The binder covers a surface of the co-chaperone GroES from Oceanospirillales made up of β-strands, neighbouring loops and the N-terminal segment, where charged, polar and hydrophobic side chains mingle. All structures and binding changes described here are computational predictions, and none is an experimental observation.

Target sequence: MTQPKPLNNLVLVDRASNPNTSEGGIVLPSTDEPQQSYGTVLDVGDKVTAPVKTGDTVLFSRYSGTEVSFQGKLFVLMREEELLATV

Starting nanobody (VHH) sequence: QVQLQESGGGLVQAGGSLRLSCAASGTTDNIVLMGWYRQAPGKERELVAGIVSSGRAFYADSVKSRFTISRDNAKNTVYLQMNSLKPEDTAVYYCAARELGEFNTRYWGQGTQVTVSS

Modelled complex:
Amino acid sequence: MTQPKPLNNLVLVDRASNPNTSEGGIVLPSTDEPQQSYGTVLDVGDKVTAPVKTGDTVLFSRYSGTEVSFQGKLFVLMREEELLATV
Amino acid sequence: QVQLQESGGGLVQAGGSLRLSCAASGTTDNIVLMGWYRQAPGKERELVAGIVSSGRAFYADSVKSRFTISRDNAKNTVYLQMNSLKPEDTAVYYCAARELGEFNTRYWGQGTQVTVSS
């Protein structure tokens, strides 16, 4: 598929839909009302300085970022400072 | 459904090279990431390299600078060029594909044996 290219300090993220375990066997928090989302970094903008790269799993607030539709597929664009952690 | 077919494994002397291929067929529209994992006897399956649809690649530290993953979008095929092979690279190599929105790999190939002799 084709994917959007993030500009500036933006990060393109593939948000996971309701996982309990990340690839590699990490057990994710399971609550009735989770406050965070996990996703895979697909690309990073040229001005990103945070230590994130394509392939990383990242943690962020479920309210963070902007969902974008591109050729019928959903992605999340986030500012680098909205990322909370890499795992 | 997606089917993954690996090829290119075999026996090679240490310091040598091999090129693995993985052809994807079926309904590939939702595949966001393809890559290679490997599993040596008695060890867990580990990531070797991955590539996203835009062509950006990522690698395990143990294979950086020696392995290169690439993608031919027209053929729905990913390649793993393995140079400077070491006996510790001996494993079954699996092609893998992940769908958009999933944490876990959805599709696996049958595996191809790579054996590096000293």

Numbering runs sequentially along each chain, with no antibody scheme. Every swap is made in the binder, and each variant is built from and compared with the incumbent, the best design so far.

## Variant 1: S54I

Binder S54, in CDR2, lies against target Q3 and hydrogen bonds to it. With isoleucine here, the nanobody is expected to be a weaker binder, and the starting design stays. The variant cannot be placed reliably on the target, perhaps because a branched hydrocarbon cannot replace the serine's hydrogen bond.

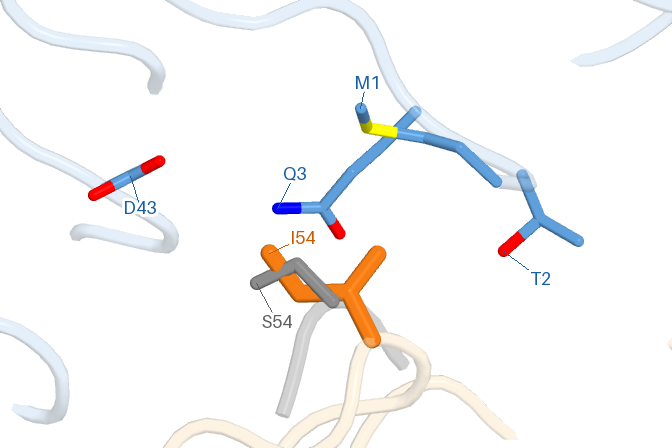
S54I near target M1, T2, Q3 and D43, with the old side chain gray, the new one orange and target residues blue. Here and below, any dashes link polar atoms that lie close in one sampled model; the text counts only contacts that most of the models share.

## Variant 2: D29L

Binder D29, in CDR1, only grazes target M1 and K73. Leucine brings a large predicted loss and is dropped. Its binding position is uncertain, and such light original contacts do not explain the size of the change.

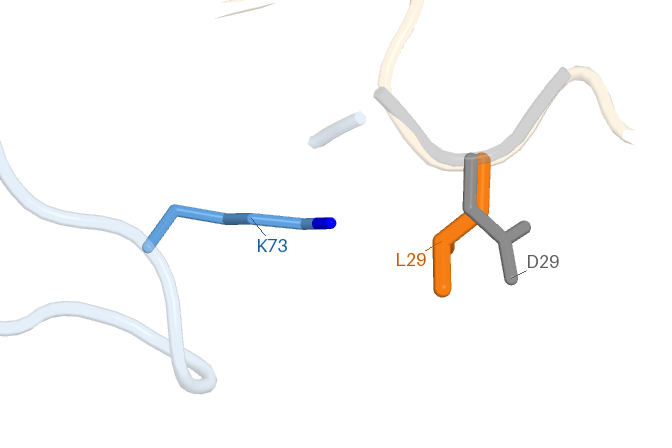
D29L near target K73, overlaid on the incumbent's pose.

## Variant 3: R56K

Binder R56, in CDR2, forms a salt bridge with target D43 and rests against T54, close to the like-charged K5. The modelled interface improves with lysine, and this variant becomes the incumbent. K56 keeps the salt bridge and gives up T54. It remains near target K5, but its smaller charged group may fit this spot more easily.

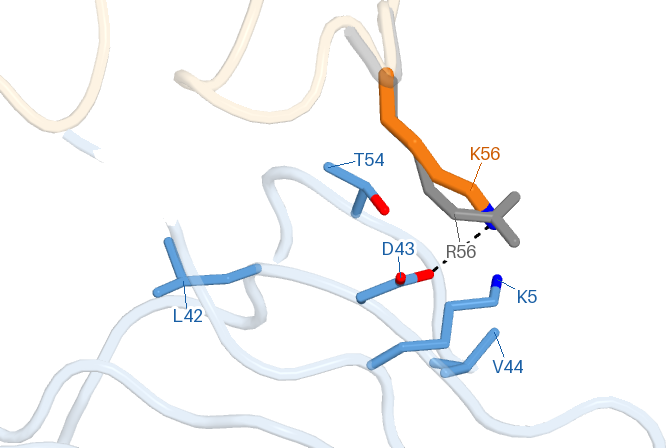
R56K among target K5, L42, D43 and T54.

## Variant 4: N30D and R98H

Binder N30, in CDR1, hydrogen bonds to target K73, while R98, in CDR3, touches and hydrogen bonds to target T40. The pair of swaps gives a large predicted loss, and neither is kept. No dependable binding arrangement emerges. Histidine may be too short to reach T40, but the two effects cannot be separated.

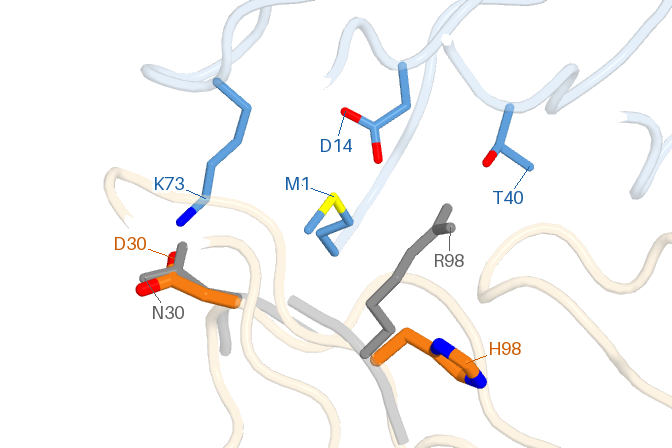
N30D and R98H near target D14, T40 and K73, overlaid on the incumbent's pose.

## Variant 5: L100Y and F103L

In CDR3, binder L100 contacts target M1, D14, K73 and F75, and F103 sits against target A16 and Y38. The result is a predicted gain, so both swaps are carried forward. Y100 keeps K73 and F75, neighbours that plausibly suit an aromatic ring, while L103 adds G39. Binder V52 shifts from target T54 to L42, and packing against target M1 recedes. Neither swap can be credited alone.

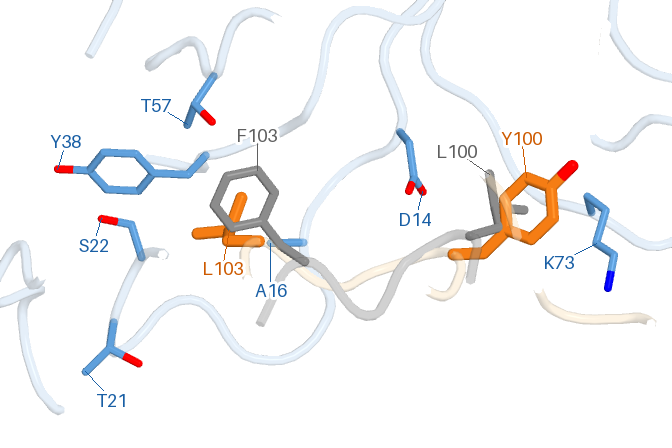
L100Y and F103L with target D14, A16, Y38 and K73.

## Variant 6: K56G

Binder K56 lies against target D43 and pairs with its charge. With glycine, the modelled interface deteriorates sharply, and lysine stays. G56 only brushes target T54. The missing salt bridge is the likely cause, and new contacts from binder V52 and Y100 do not compensate.

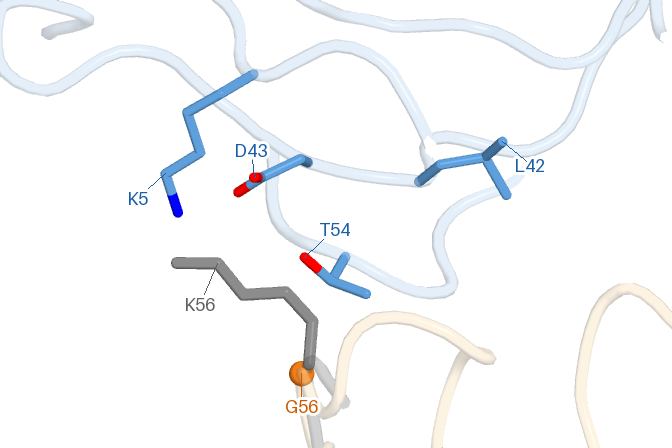
K56G near target K5, L42, D43 and T54.

## Variant 7: K56A

Alanine now replaces the binder lysine that pairs with target D43. This variant is expected to be a much weaker binder and is discarded. A56 makes only faint contact with target L42, D43 and T54, and the hydrogen bond to target Q3 passes from binder S54 to S53. Since alanine is far less flexible than glycine, the shared loss points to the absent charged side chain.

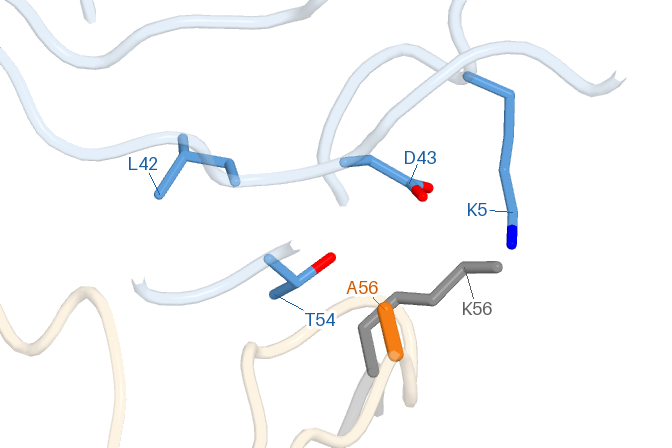
K56A near target K5, L42, D43 and T54.

## Variant 8: L103T

Binder L103 nestles against target A16, Y38 and G39. A large predicted loss follows the swap to threonine, so leucine is retained. T103 keeps only Y38, suggesting that a shorter, more polar side chain covers this largely nonpolar patch poorly.

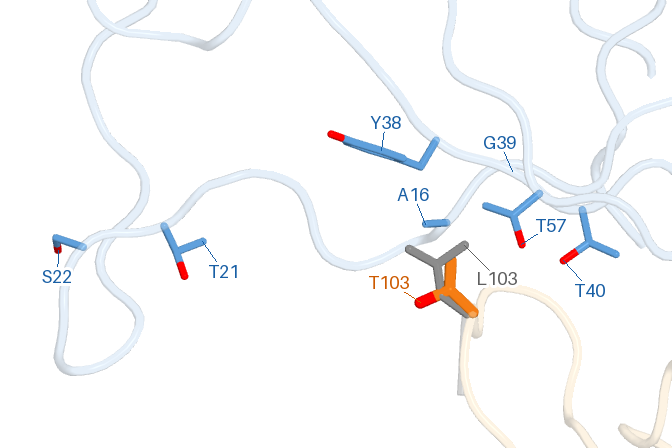
L103T beside target A16, Y38 and G39.

## Variant 9: G101Y

Binder G101, in CDR3, hydrogen bonds through its backbone to target D14 and the backbone of S17. The tyrosine variant is expected to be a stronger binder and becomes the incumbent. Y101 preserves those bonds, leans on target L74 and hydrogen bonds to that residue's backbone. The gain probably comes from reaching new surface while keeping the existing anchor.

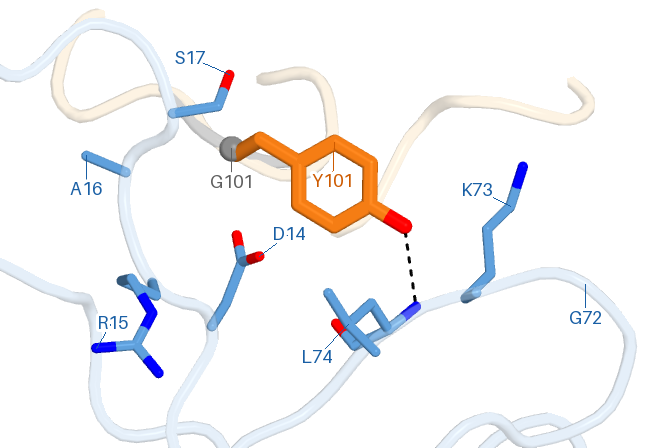
G101Y with target D14, S17 and L74.

## Variant 10: Y101F

Phenylalanine removes only the hydroxyl of binder Y101, whose side chain touches target L74 and bonds to its backbone. The modelled interface deteriorates markedly, and tyrosine stays. F101 keeps the backbone bonds to target D14 and S17 but loses both interactions with L74. The hydroxyl therefore appears to hold the ring in place.

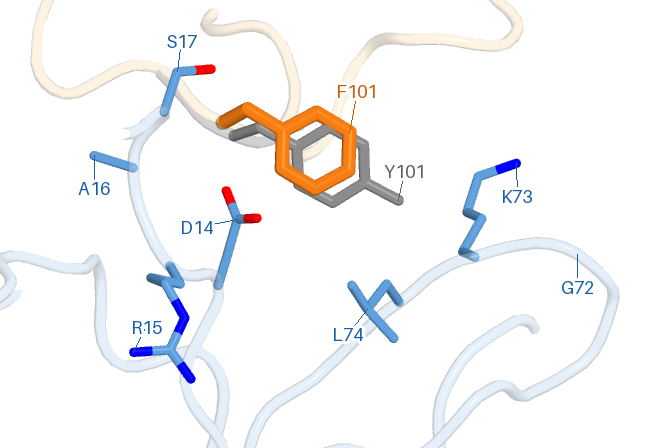
Y101F with target D14, S17 and L74.

## Variant 11: S54N

In the incumbent, binder S54 touches and hydrogen bonds to target Q3, and its backbone bonds to T2. Asparagine leaves predicted binding essentially unchanged and is not adopted. N54 keeps Q3 and trades T2 for the backbone of target L42. Binder Y100 gains a bond to Q3, while D29 loses one to target K73. These exchanges seem to balance, suggesting that another small polar residue can serve here.

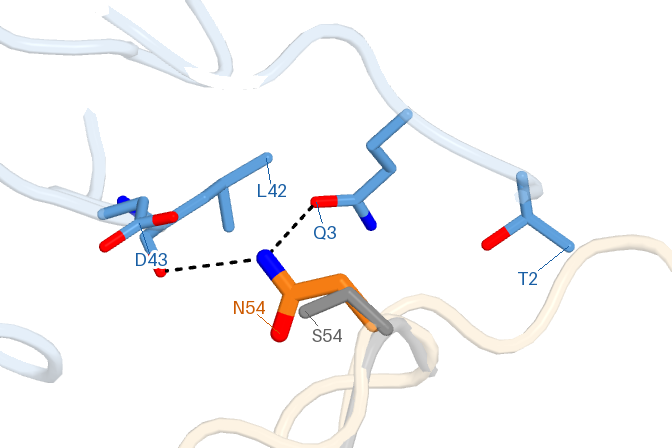
S54N with target T2, Q3, L42 and D43.

## Variant 12: S54Q and Y100R

Binder S54 engages target T2 and Q3, and Y100 rests against target K73 and F75. Together the swaps produce a large predicted loss, leaving the incumbent in place. The model cannot settle on how this variant binds. Arginine may be repelled by K73, or glutamine may be too long for its site, but neither is tested alone.

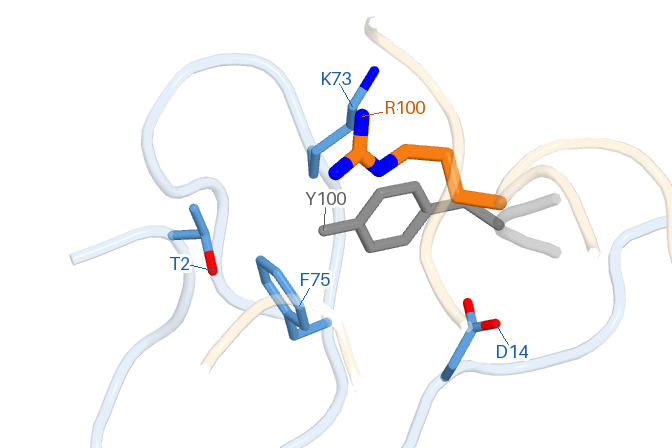
Y100R near target D14, K73 and F75, overlaid on the incumbent's pose.

## Variant 13: D29P and L103W

The backbone of binder D29 now hydrogen bonds to target K73, while L103 contacts target A16, S22 and Y38. This combination is expected to be a far weaker binder and is set aside. P29 scarcely reaches K73, W103 loses S22, and binder V52 and Y100 part from target L42 and F75, respectively. Proline's rigidity, tryptophan's bulk or both may disturb the fit.

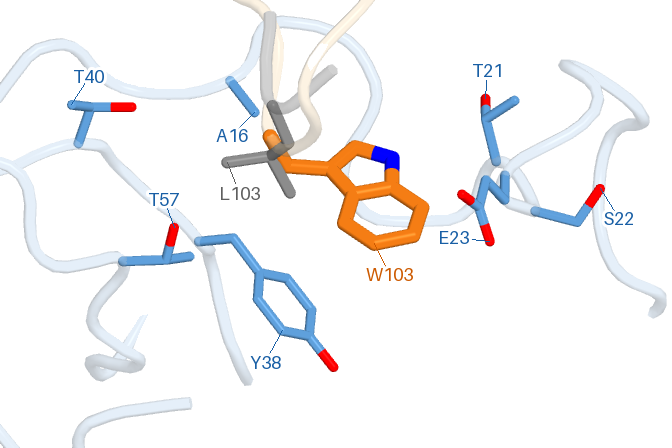
L103W with target A16, S22, E23 and Y38.

## Variant 14: Y101R

Binder Y101 links target D14 and S17, through its backbone, with L74, through its side chain. With arginine, the modelled interface deteriorates greatly, so the swap is rejected. The backbone bonds survive, but the L74 contacts vanish and binder K56 fits less closely against target D43. Length and hydrogen-bonding capacity apparently cannot substitute for tyrosine's geometry.

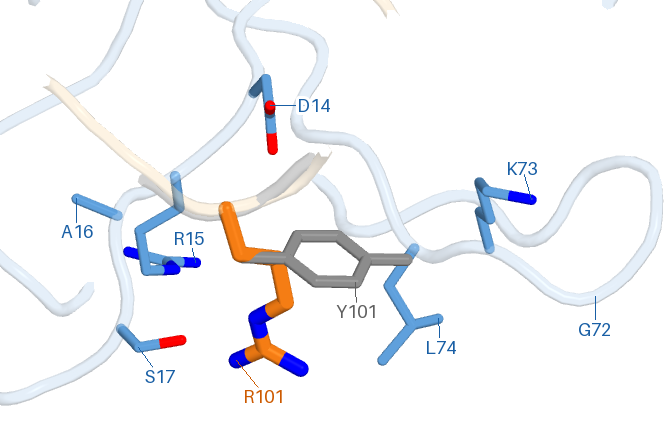
Y101R with target D14, S17 and L74.

## Variant 15: D29Q

Binder D29 holds target K73 through a backbone hydrogen bond. Predicted binding is about the same with glutamine, and aspartate stays. Q29 only skims K73, so neither that bond nor the negative charge looks essential. Given the leucine result, polarity may matter more here.

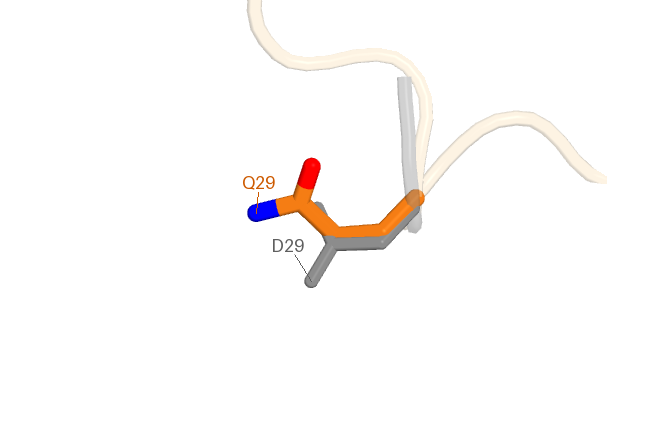
D29Q, with no target residue close enough to be drawn.

## Variant 16: L103A

Binder L103 sits against target A16, S22 and Y38. Trimming it to alanine gives a predicted loss, and leucine is kept. A103 retains just a glancing contact with A16. As with threonine, the side chain is probably too short to cover the patch, though the contacts do not explain why threonine costs more.

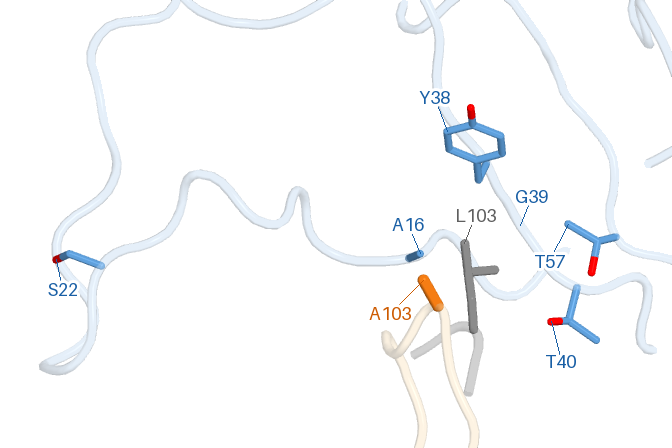
L103A near target A16, S22 and Y38.

## Variant 17: S54N and Y101S

Binder S54 bonds to target T2 and Q3, and Y101 to target D14, S17 and L74. The predicted loss is large, and the incumbent stands. N54 keeps Q3 but not T2, while S101 keeps D14 and S17 but loses L74. Because S54N alone is neutral, Y101S is the likelier cause.

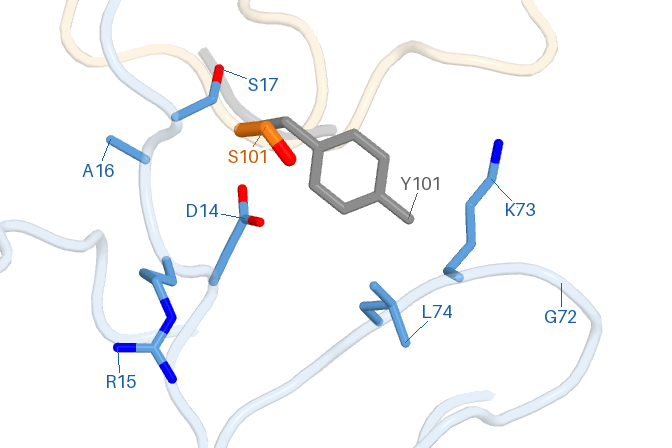
Y101S with target D14, S17 and L74.

## The final design and what the target favors

The best design is variant 9, which carries R56K, L100Y, G101Y and F103L. It is expected to be a much stronger binder than the starting nanobody, and its interface is modelled with confidence.

Final sequence: QVQLQESGGGLVQAGGSLRLSCAASGTTDNIVLMGWYRQAPGKERELVAGIVSSGKAFYADSVKSRFTISRDNAKNTVYLQMNSLKPEDTAVYYCAAREYYELNTRYWGQGTQVTVSS

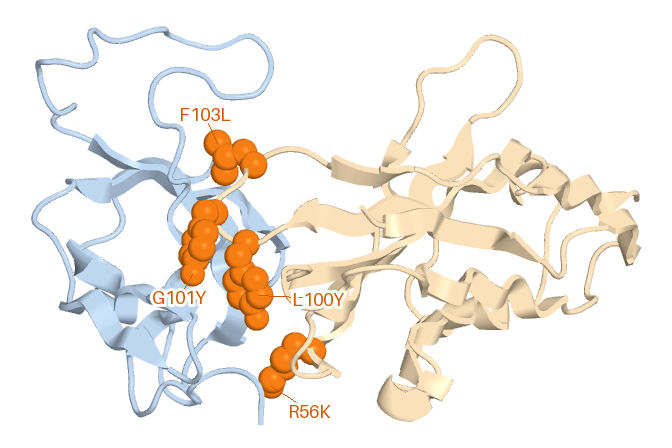
The final complex, with the target pale blue, the binder pale orange and side chains that differ from the start as orange spheres.

The predictions favor tyrosine at binder position 101, where the backbone grips target D14 and S17 and the side chain engages L74. At binder 56 they favor a positive charge facing target D43, with lysine ahead of arginine. Leucine at binder 103 suits the patch around target A16 and Y38, and tyrosine at 100 suits target K73 and F75, although these two are supported as improvements only jointly. Binder 54 favors serine or asparagine beside target Q3, and binder 29 accepts aspartate or glutamine. Binder N30 and R98, bonded to target K73 and T40, are worth preserving, since changing them together is costly.

The same predictions argue against branched hydrocarbons at binder 29 or 54, small neutral residues at 56, short side chains at 103, and replacements at 101 that give up the hydrogen bond to the backbone of target L74.